Substitutions in a minibinder against the XerA core-binding domain

The target is the core-binding domain of the tyrosine recombinase XerA from Thermococcus onnurineus.

Target sequence: EAINEVIEEYETYLDLEGKSPNTIRMYSYYVRRYLEGGGELKARSALRFLAKLRREGYSNKSLNLVVQALRSYFRFEG

Starting binder sequence: MKKGLTVKEAKEIYKRRLKEYKDDPEAMSVLTDEVRNFLFDVVDENEDDESEDLEIAVDLFMEFWEYL

Co-folded model of the target and the binder:
């Protein structure tokens, strides 16, 4: 499926940047959730996704990690 | 209807504080927590993609993107 292909490319990008396997797994997880939820390459889309995660009970620490993942992804697509 | 501040006015206050606190990590941590909660509240109150308040929140989010 198209999302799987994007995630594979994104994971390769992260590996080439020297990210650890744990970081790659964590970033890929949230980027996949973002894309499967209809996330777009727009700040509004990212903000709505983060607000949704806060409503689901995610901590500020977890939300900061998700922001880092989305920034990384937007840079990859950039 | 609003208690003293519009979303636009709040954005300007937060932008000013960002410039003031950018070299103070402890102050920045407090500021980013406040901004995060503010932004999420605006999103929750504005489900309409055409909302002016939501557009203002998105602009502020981009100002803080590197710090969140």
């Amino acid at each position: 499926e198209a999302i799987n292909e994007v995630i594979e490319e994104y994971e390769t990008y992260l590996d080439l940047e020297g990210k650890s396997p744990n970081t790659i797994r964590m970033y890929s997880y949230y980027v996949r959730r973002y894309l499967e939820g209809g996330g777009e390459l727009k700040a509004r889309s990212a903000l709505r996704f983060l607000a949704k995660l806060r409503r689901e009970g995610y901590s500020n620490k977890s939300l900061n990690l998700v922001v880092q993942a989305l920034r990384s992804y937007f840079r990859f697509e950039g | 209807m609003k208690k003293g501040l519009t979303v636009k006015e709040a954005k300007e206050i937060y932008k000013r504080r960002l410039k003031e606190y950018k070299d103070d990590p402890e102050a920045m941590s407090v500021l980013t927590d406040e901004v995060r909660n503010f932004l999420f509240d605006v999103v929750d109150e504005n489900e309409d993609d055409e909302s002016e308040d939501l557009e203002i929140a998105v602009d502020l989010f981009m100002e803080f993107w590197e710090y969140l």

The structures and binding effects described here, however plausible, are computed predictions and have not been measured.

1. Changing binder lysine 8 to glutamate leaves predicted binding about the same. The position lies in helix 1, and neither side chain keeps a lasting contact with the target, which probably explains why reversing the charge matters so little. The starting design remains the current lead.

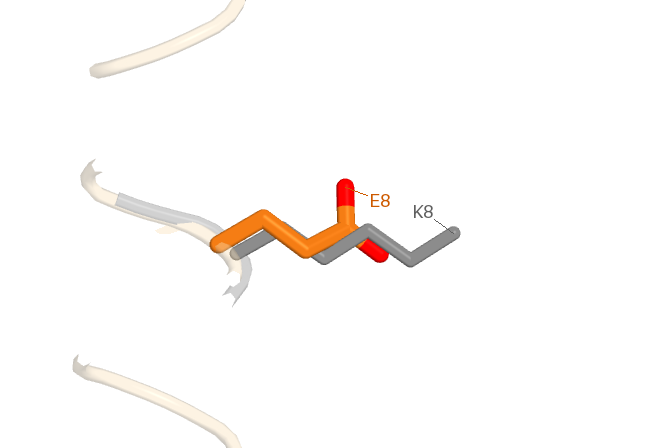
Lysine 8 to glutamate, with the old side chain gray and the new one orange; target residues, blue in the close-ups, are too distant to appear here. Throughout, dashed lines are the polar contacts of just the one model drawn; some don't hold up in repeat predictions, and the text doesn't count them.

2. With leucine 39 changed to arginine, the mutant is expected to be a far weaker binder. Leu39, in helix 2, rests against target Leu47, whereas the mutant cannot be placed reliably on the target. A charged group is presumably a poor partner for this nonpolar patch, and leucine stays.

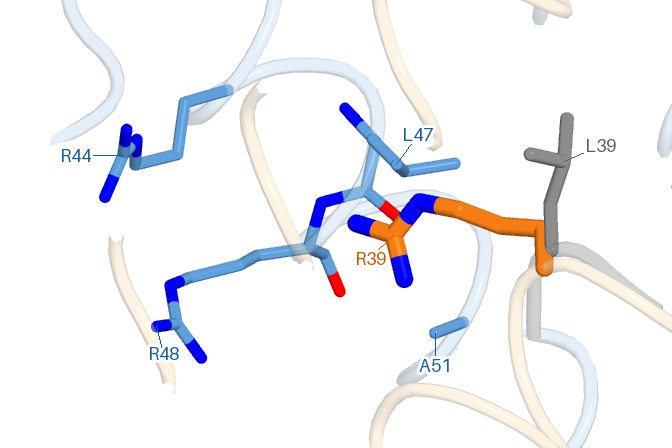
Leucine 39 to arginine, overlaid on the earlier design's pose, with target Arg44, Leu47, Arg48 and Ala51.

3. Tryptophan 65 to arginine is expected to give a weaker binder. Trp65, in helix 3, lies against target Val67, Leu70 and Arg71 and forms a backbone hydrogen bond with Arg71. The mutant's binding geometry is uncertain, but a flexible cation seems ill suited to replace a broad ring beside a target arginine. Tryptophan is retained.

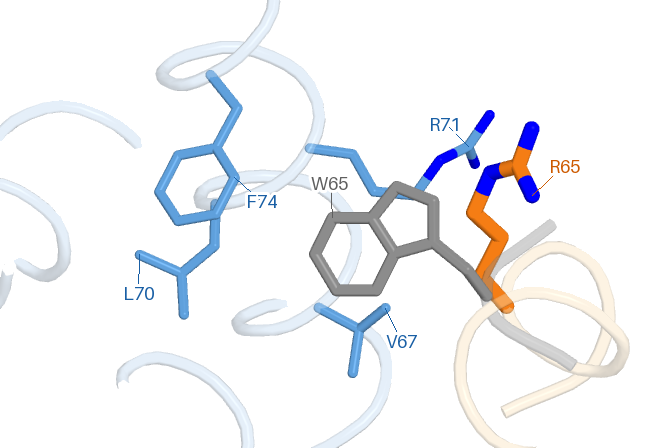
Tryptophan 65 to arginine, with target Val67, Leu70, Arg71 and Phe74.

4. The mutant carrying valine 43 to alanine is expected to be a stronger binder. In helix 2, Val43 touches target Leu47, Arg48 and Ala51. Alanine keeps the Leu47 contact and gains a backbone hydrogen bond to Arg48, as does binder Asn46. Binder Asp44 also settles against target Arg55, although binder Leu39 and Asp49 lose contacts. The smaller side chain may give target Arg48 better access to the backbone. This mutant becomes the current lead.

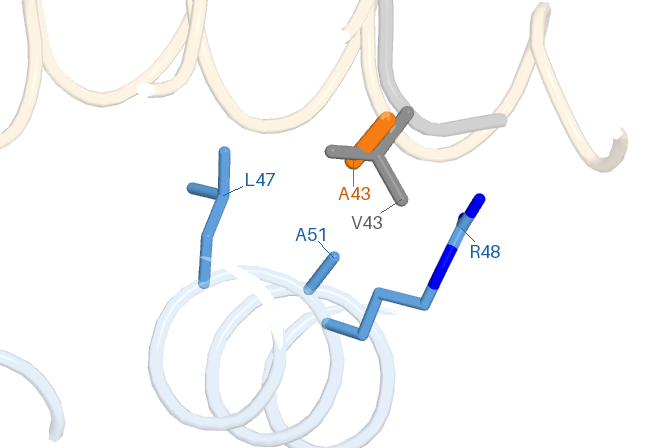
Valine 43 to alanine, with target Leu47, Arg48 and Ala51.

5. Arginine 36 to leucine, together with glutamate 66 to proline, is expected to make a stronger binder. In helix 2, Arg36 leans on target Leu63, while leucine only grazes target Asn64. At the end of helix 3, Glu66 scarcely reaches target Arg71, but Pro66 accepts a hydrogen bond from it through the backbone. Proline may favor a suitable backbone shape, though the effects of the substitutions cannot be separated. Both pass into the current lead.

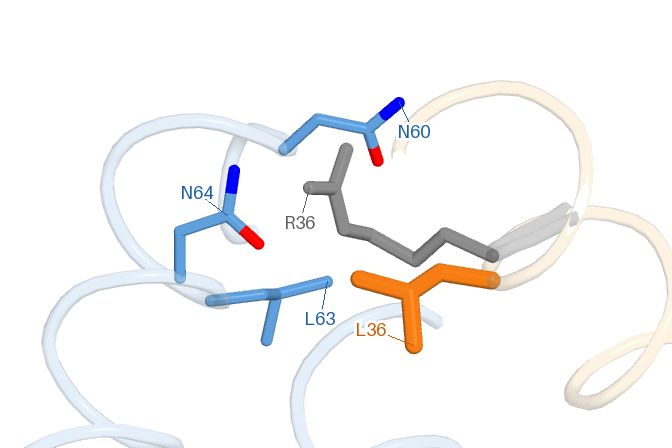
Arginine 36 to leucine, with target Asn60, Leu63 and Asn64.

6. A weaker binder is expected when phenylalanine 40 to tyrosine is paired with phenylalanine 61 to glutamine. Either ring at position 40, in helix 2, covers target Leu47, Leu50, Ala51, Arg54 and Leu63. Phe61, in helix 3, fits against target Ala43, Ala46, Leu47 and Leu50; glutamine touches Leu47 and hydrogen-bonds to the Ala43 backbone but gives up the rest. Lost nonpolar packing is a plausible cause, although the tyrosine may contribute. Neither substitution is kept.

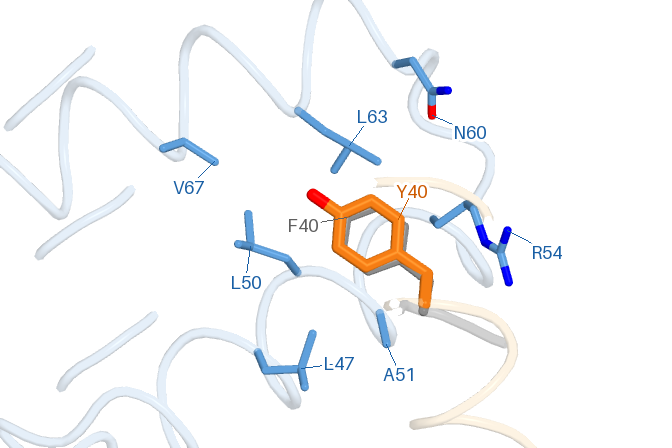
Phenylalanine 40 to tyrosine, with target residues including Leu47, Leu50, Arg54 and Leu63.

7. Changing leucine 54 to tryptophan is expected to produce a much weaker binder. Leu54, in helix 3, contacts target Arg44. Tryptophan also reaches target Leu47 and Arg48, and binder Glu55 gains a salt bridge to Arg44. These added contacts do not explain the decline, though the rigid ring may crowd the site. Leucine stays.

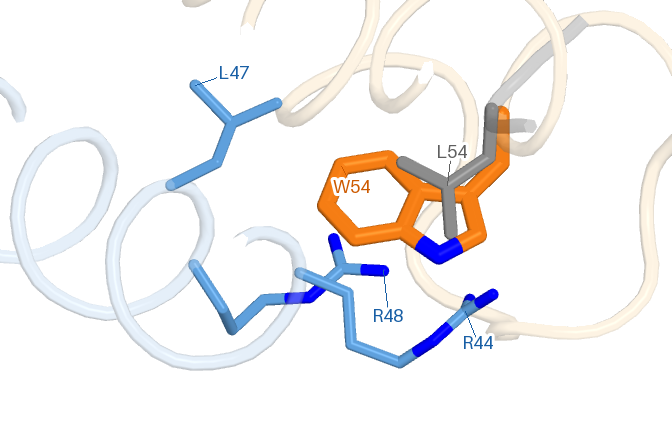
Leucine 54 to tryptophan, with target Arg44, Leu47 and Arg48.

8. The asparagine 37 to tyrosine mutant is expected to be a weaker binder. Asn37, in helix 2, makes a backbone hydrogen bond to target Arg54. Tyrosine instead lies against Arg54 and target Asn60, hydrogen-bonding to the latter. The backbone bond may be worth more than its replacements, and the current lead is unchanged.

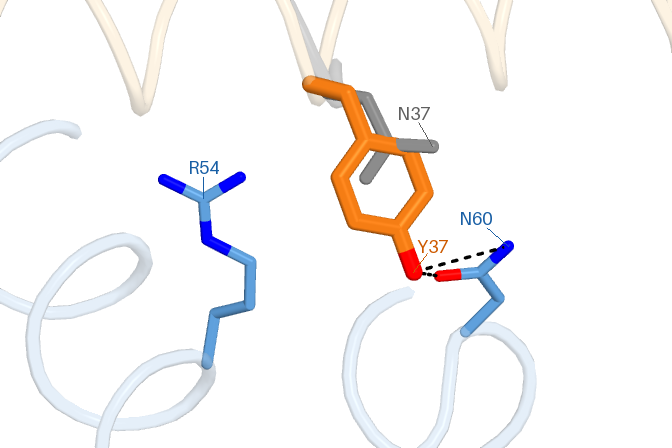
Asparagine 37 to tyrosine, with target Arg54 and Asn60.

9. Phenylalanine 61 to arginine is expected to yield a far weaker binder. The phenyl ring sits among target Ala43, Ala46, Leu47 and Leu50, and no dependable bound arrangement emerges with arginine in its place. Those nonpolar side chains probably cannot compensate for burying a charge. Phenylalanine is retained.

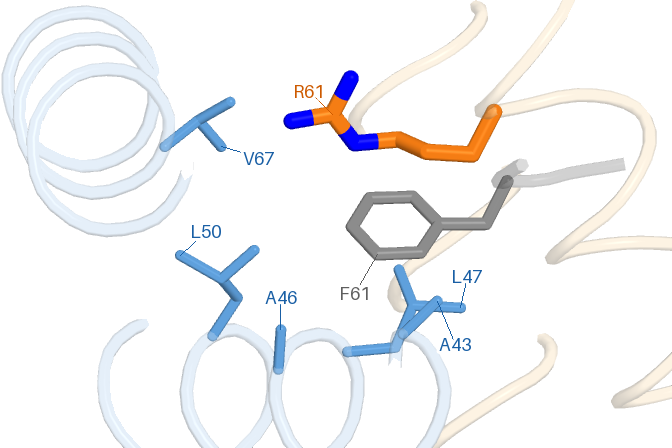
Phenylalanine 61 to arginine, with target Ala43, Ala46, Leu47, Leu50 and Val67.

10. Combining aspartate 33 to asparagine with methionine 62 to lysine is expected to give a stronger binder. Asp33, in helix 2, only skims target Asn60 and Asn64, whereas asparagine hydrogen-bonds to Asn64. Nearby, binder Asn37 gains a hydrogen bond to Asn60. In helix 3, Lys62 rests on target Ala43 as methionine does. An amide, able to both donate and accept hydrogen bonds, may suit the target's asparagines, but neither substitution is tested alone. Both join the current lead.

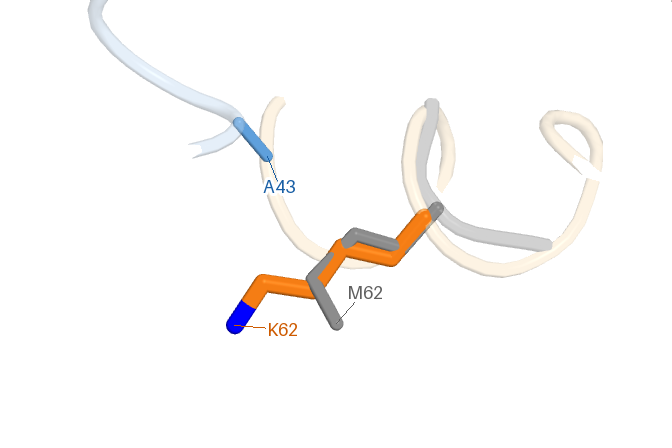
Methionine 62 to lysine, with target Ala43.

11. With aspartate 41 changed to tryptophan and phenylalanine 61 to methionine, a much weaker binder is expected. Asp41, in helix 2, forms a salt bridge with target Arg54, while tryptophan finds no stable partner. Met61 keeps most of the ring's contacts but misses target Leu50, and binder Asn33 and Asn37 lose hydrogen bonds. Losses of charge pairing and of packing could both contribute. The mutant is set aside.

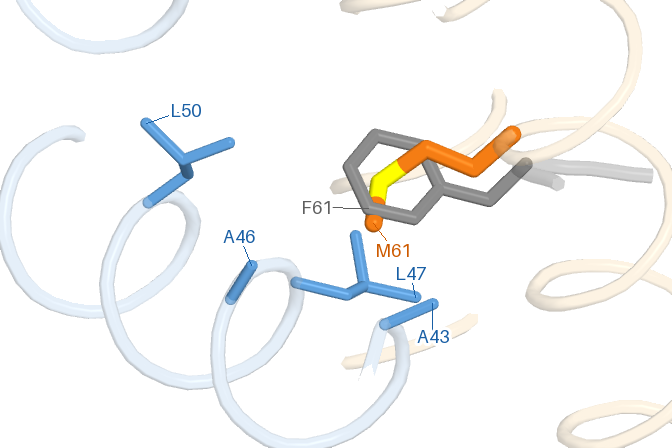
Phenylalanine 61 to methionine, with target Ala43, Ala46, Leu47 and Leu50.

12. The phenylalanine 61 to tyrosine mutant is expected to be a far weaker binder. Tyrosine still touches target Ala43 and Leu47 but loses Ala46 and Leu50. Since only a hydroxyl is added, the site appears too snug or too nonpolar to accept it. Phe61 stays.

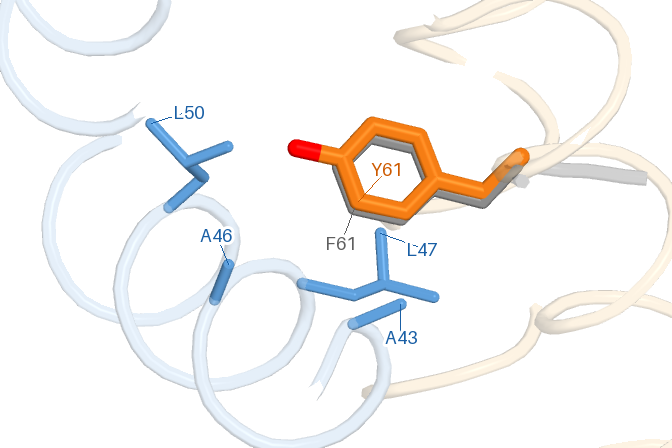
Phenylalanine 61 to tyrosine, with target Ala43, Ala46, Leu47 and Leu50.

13. Asparagine 46 to aspartate, made alongside glutamate 55 to tyrosine, is expected to give a much weaker binder. In the loop between helices 2 and 3, Asn46 has a backbone hydrogen bond to target Arg48; aspartate hardly meets that residue, despite its complementary charge. Position 55, in helix 3, only brushes target Arg44 with either side chain. A shifted loop may be responsible, but the pairing leaves this open. Neither is adopted.

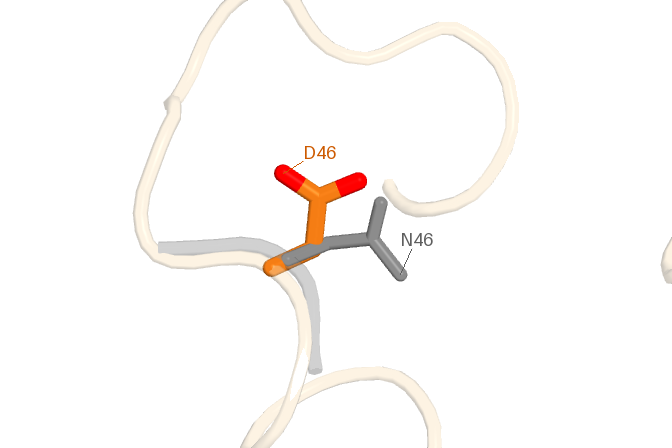
Asparagine 46 to aspartate, with no target residue near enough to be drawn.

14. A mutant with leucine 36 changed to glutamate and aspartate 44 to glutamate is expected to be a far weaker binder. Position 36 stays in marginal contact with the target. Asp44, in helix 2, forms salt bridges with target Arg54 and Arg55, while the longer glutamate bridges only to Arg54 and merely rests against Arg55. Binder Asn33 and Asn37 also lose hydrogen bonds. Either substitution may disturb this polar network, and both are dropped.

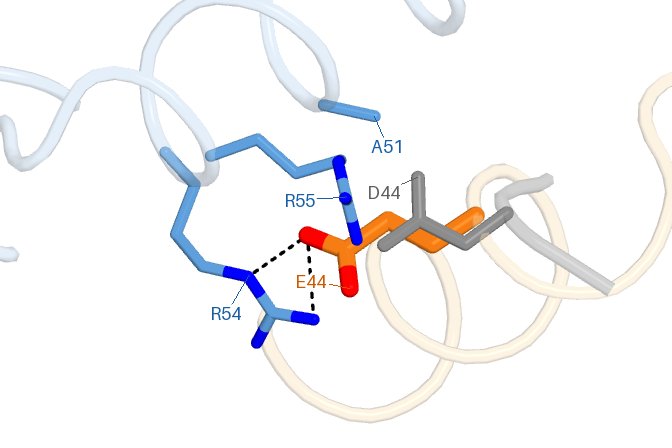
Aspartate 44 to glutamate, with target Ala51, Arg54 and Arg55.

15. When asparagine 46 to tryptophan accompanies proline 66 to tyrosine, a much weaker binder is expected. Trp46 preserves the backbone hydrogen bond to target Arg48, but Tyr66 loses the one to target Arg71. Binder Asn33 and Asn37 lose hydrogen bonds too, and gains such as a salt bridge from binder Glu47 to target Arg55 apparently fail to compensate. Each substitution's share is unknown, and the current lead stands.

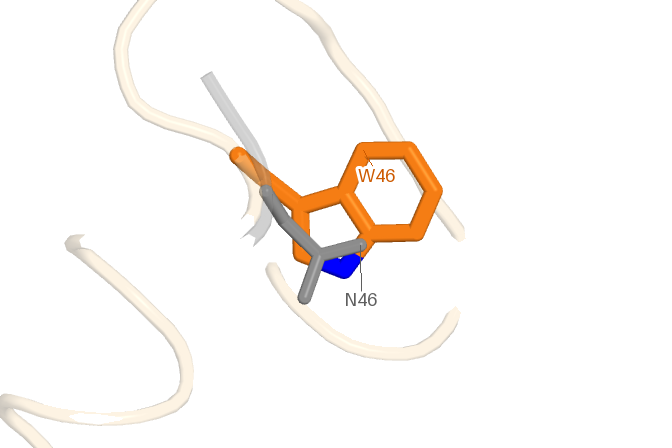
Asparagine 46 to tryptophan, with no target residue close enough to appear.

16. Phenylalanine 61 to valine plus leucine 68 to phenylalanine is expected to make a far weaker binder. Valine reaches target Ala43 and Leu47 but no longer Ala46 or Leu50, and binder Asn37 loses its hydrogen bonds. At the binder's C-terminus, Phe68 repeats leucine's packing on target Val67 and its backbone bonds to Gln68 and Arg71. An underfilled site at position 61 is a likely, though unisolated, cause. Neither substitution is kept.

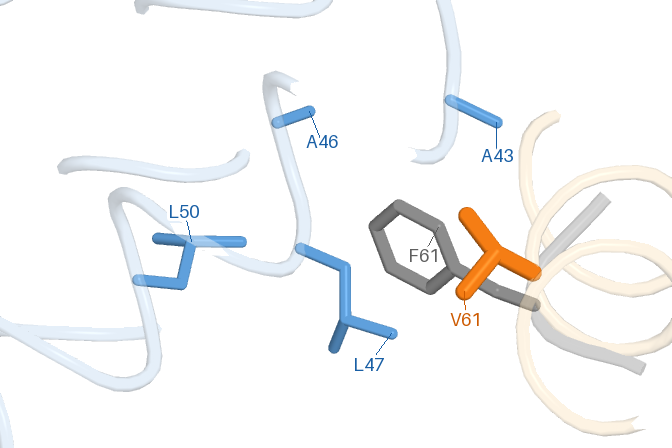
Phenylalanine 61 to valine, with target Ala43, Ala46, Leu47 and Leu50.

17. The leucine 54 to methionine mutant is expected to bind about as well as the current lead. Leu54 now lies against target Arg48, and methionine adds target Arg44 and Leu47. Tryptophan reaches the same residues, so methionine may be tolerated because it is slimmer and more flexible. Leucine is retained.

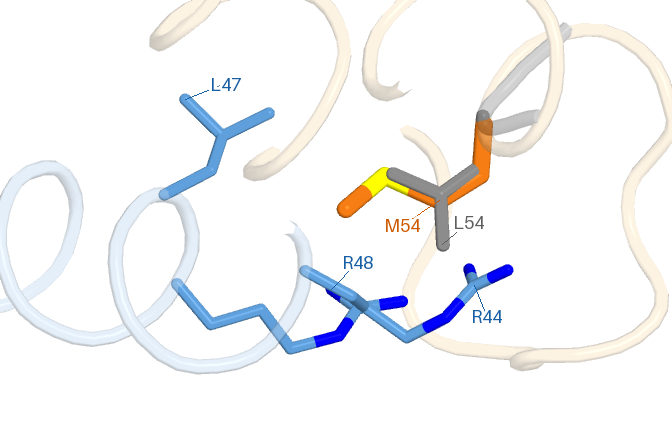
Leucine 54 to methionine, with target Arg44, Leu47 and Arg48.

The best design overall is mutant 10, which is expected to be a far stronger binder than the starting design and has a confidently predicted interface. It carries aspartate 33 to asparagine, arginine 36 to leucine, valine 43 to alanine, methionine 62 to lysine and glutamate 66 to proline.

Final binder sequence: MKKGLTVKEAKEIYKRRLKEYKDDPEAMSVLTNEVLNFLFDVADENEDDESEDLEIAVDLFKEFWPYL

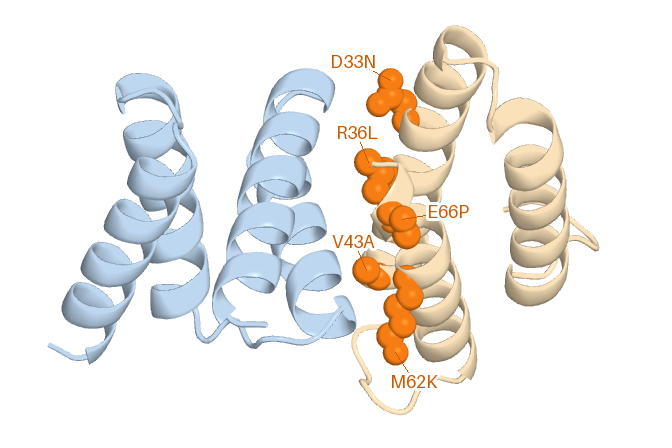
The final complex, with the target pale blue, the binder pale orange and the side chains that differ from the start as orange spheres.

Against this target, the predictions favor a nonpolar core on binder helices 2 and 3. Binder Leu39, Phe40 and Phe61 cover the patch around target Leu47 and Leu50, while binder Trp65 spreads over target Leu70, Arg71 and Phe74. Position 61 appears especially selective for phenylalanine, since even tyrosine is strongly disfavored.

Around the core, they favor polar partners for the target's arginines and asparagines. Short acidic side chains at binder positions 41 and 44 pair with target Arg54, the latter also with Arg55, and amides at binder positions 33 and 37 meet target Asn64 and Asn60. A small alanine at binder position 43 and the following loop offer backbone hydrogen bonds to target Arg48, as the segment around binder Pro66 does to target Arg71. Support for the choices at positions 33, 41, 44 and 66 comes only from contacts and paired substitutions.

The predictions argue against arginine at binder positions 39, 61 and 65, and against bulky aromatic rings at 37 and 54, even where those rings touch more of the target.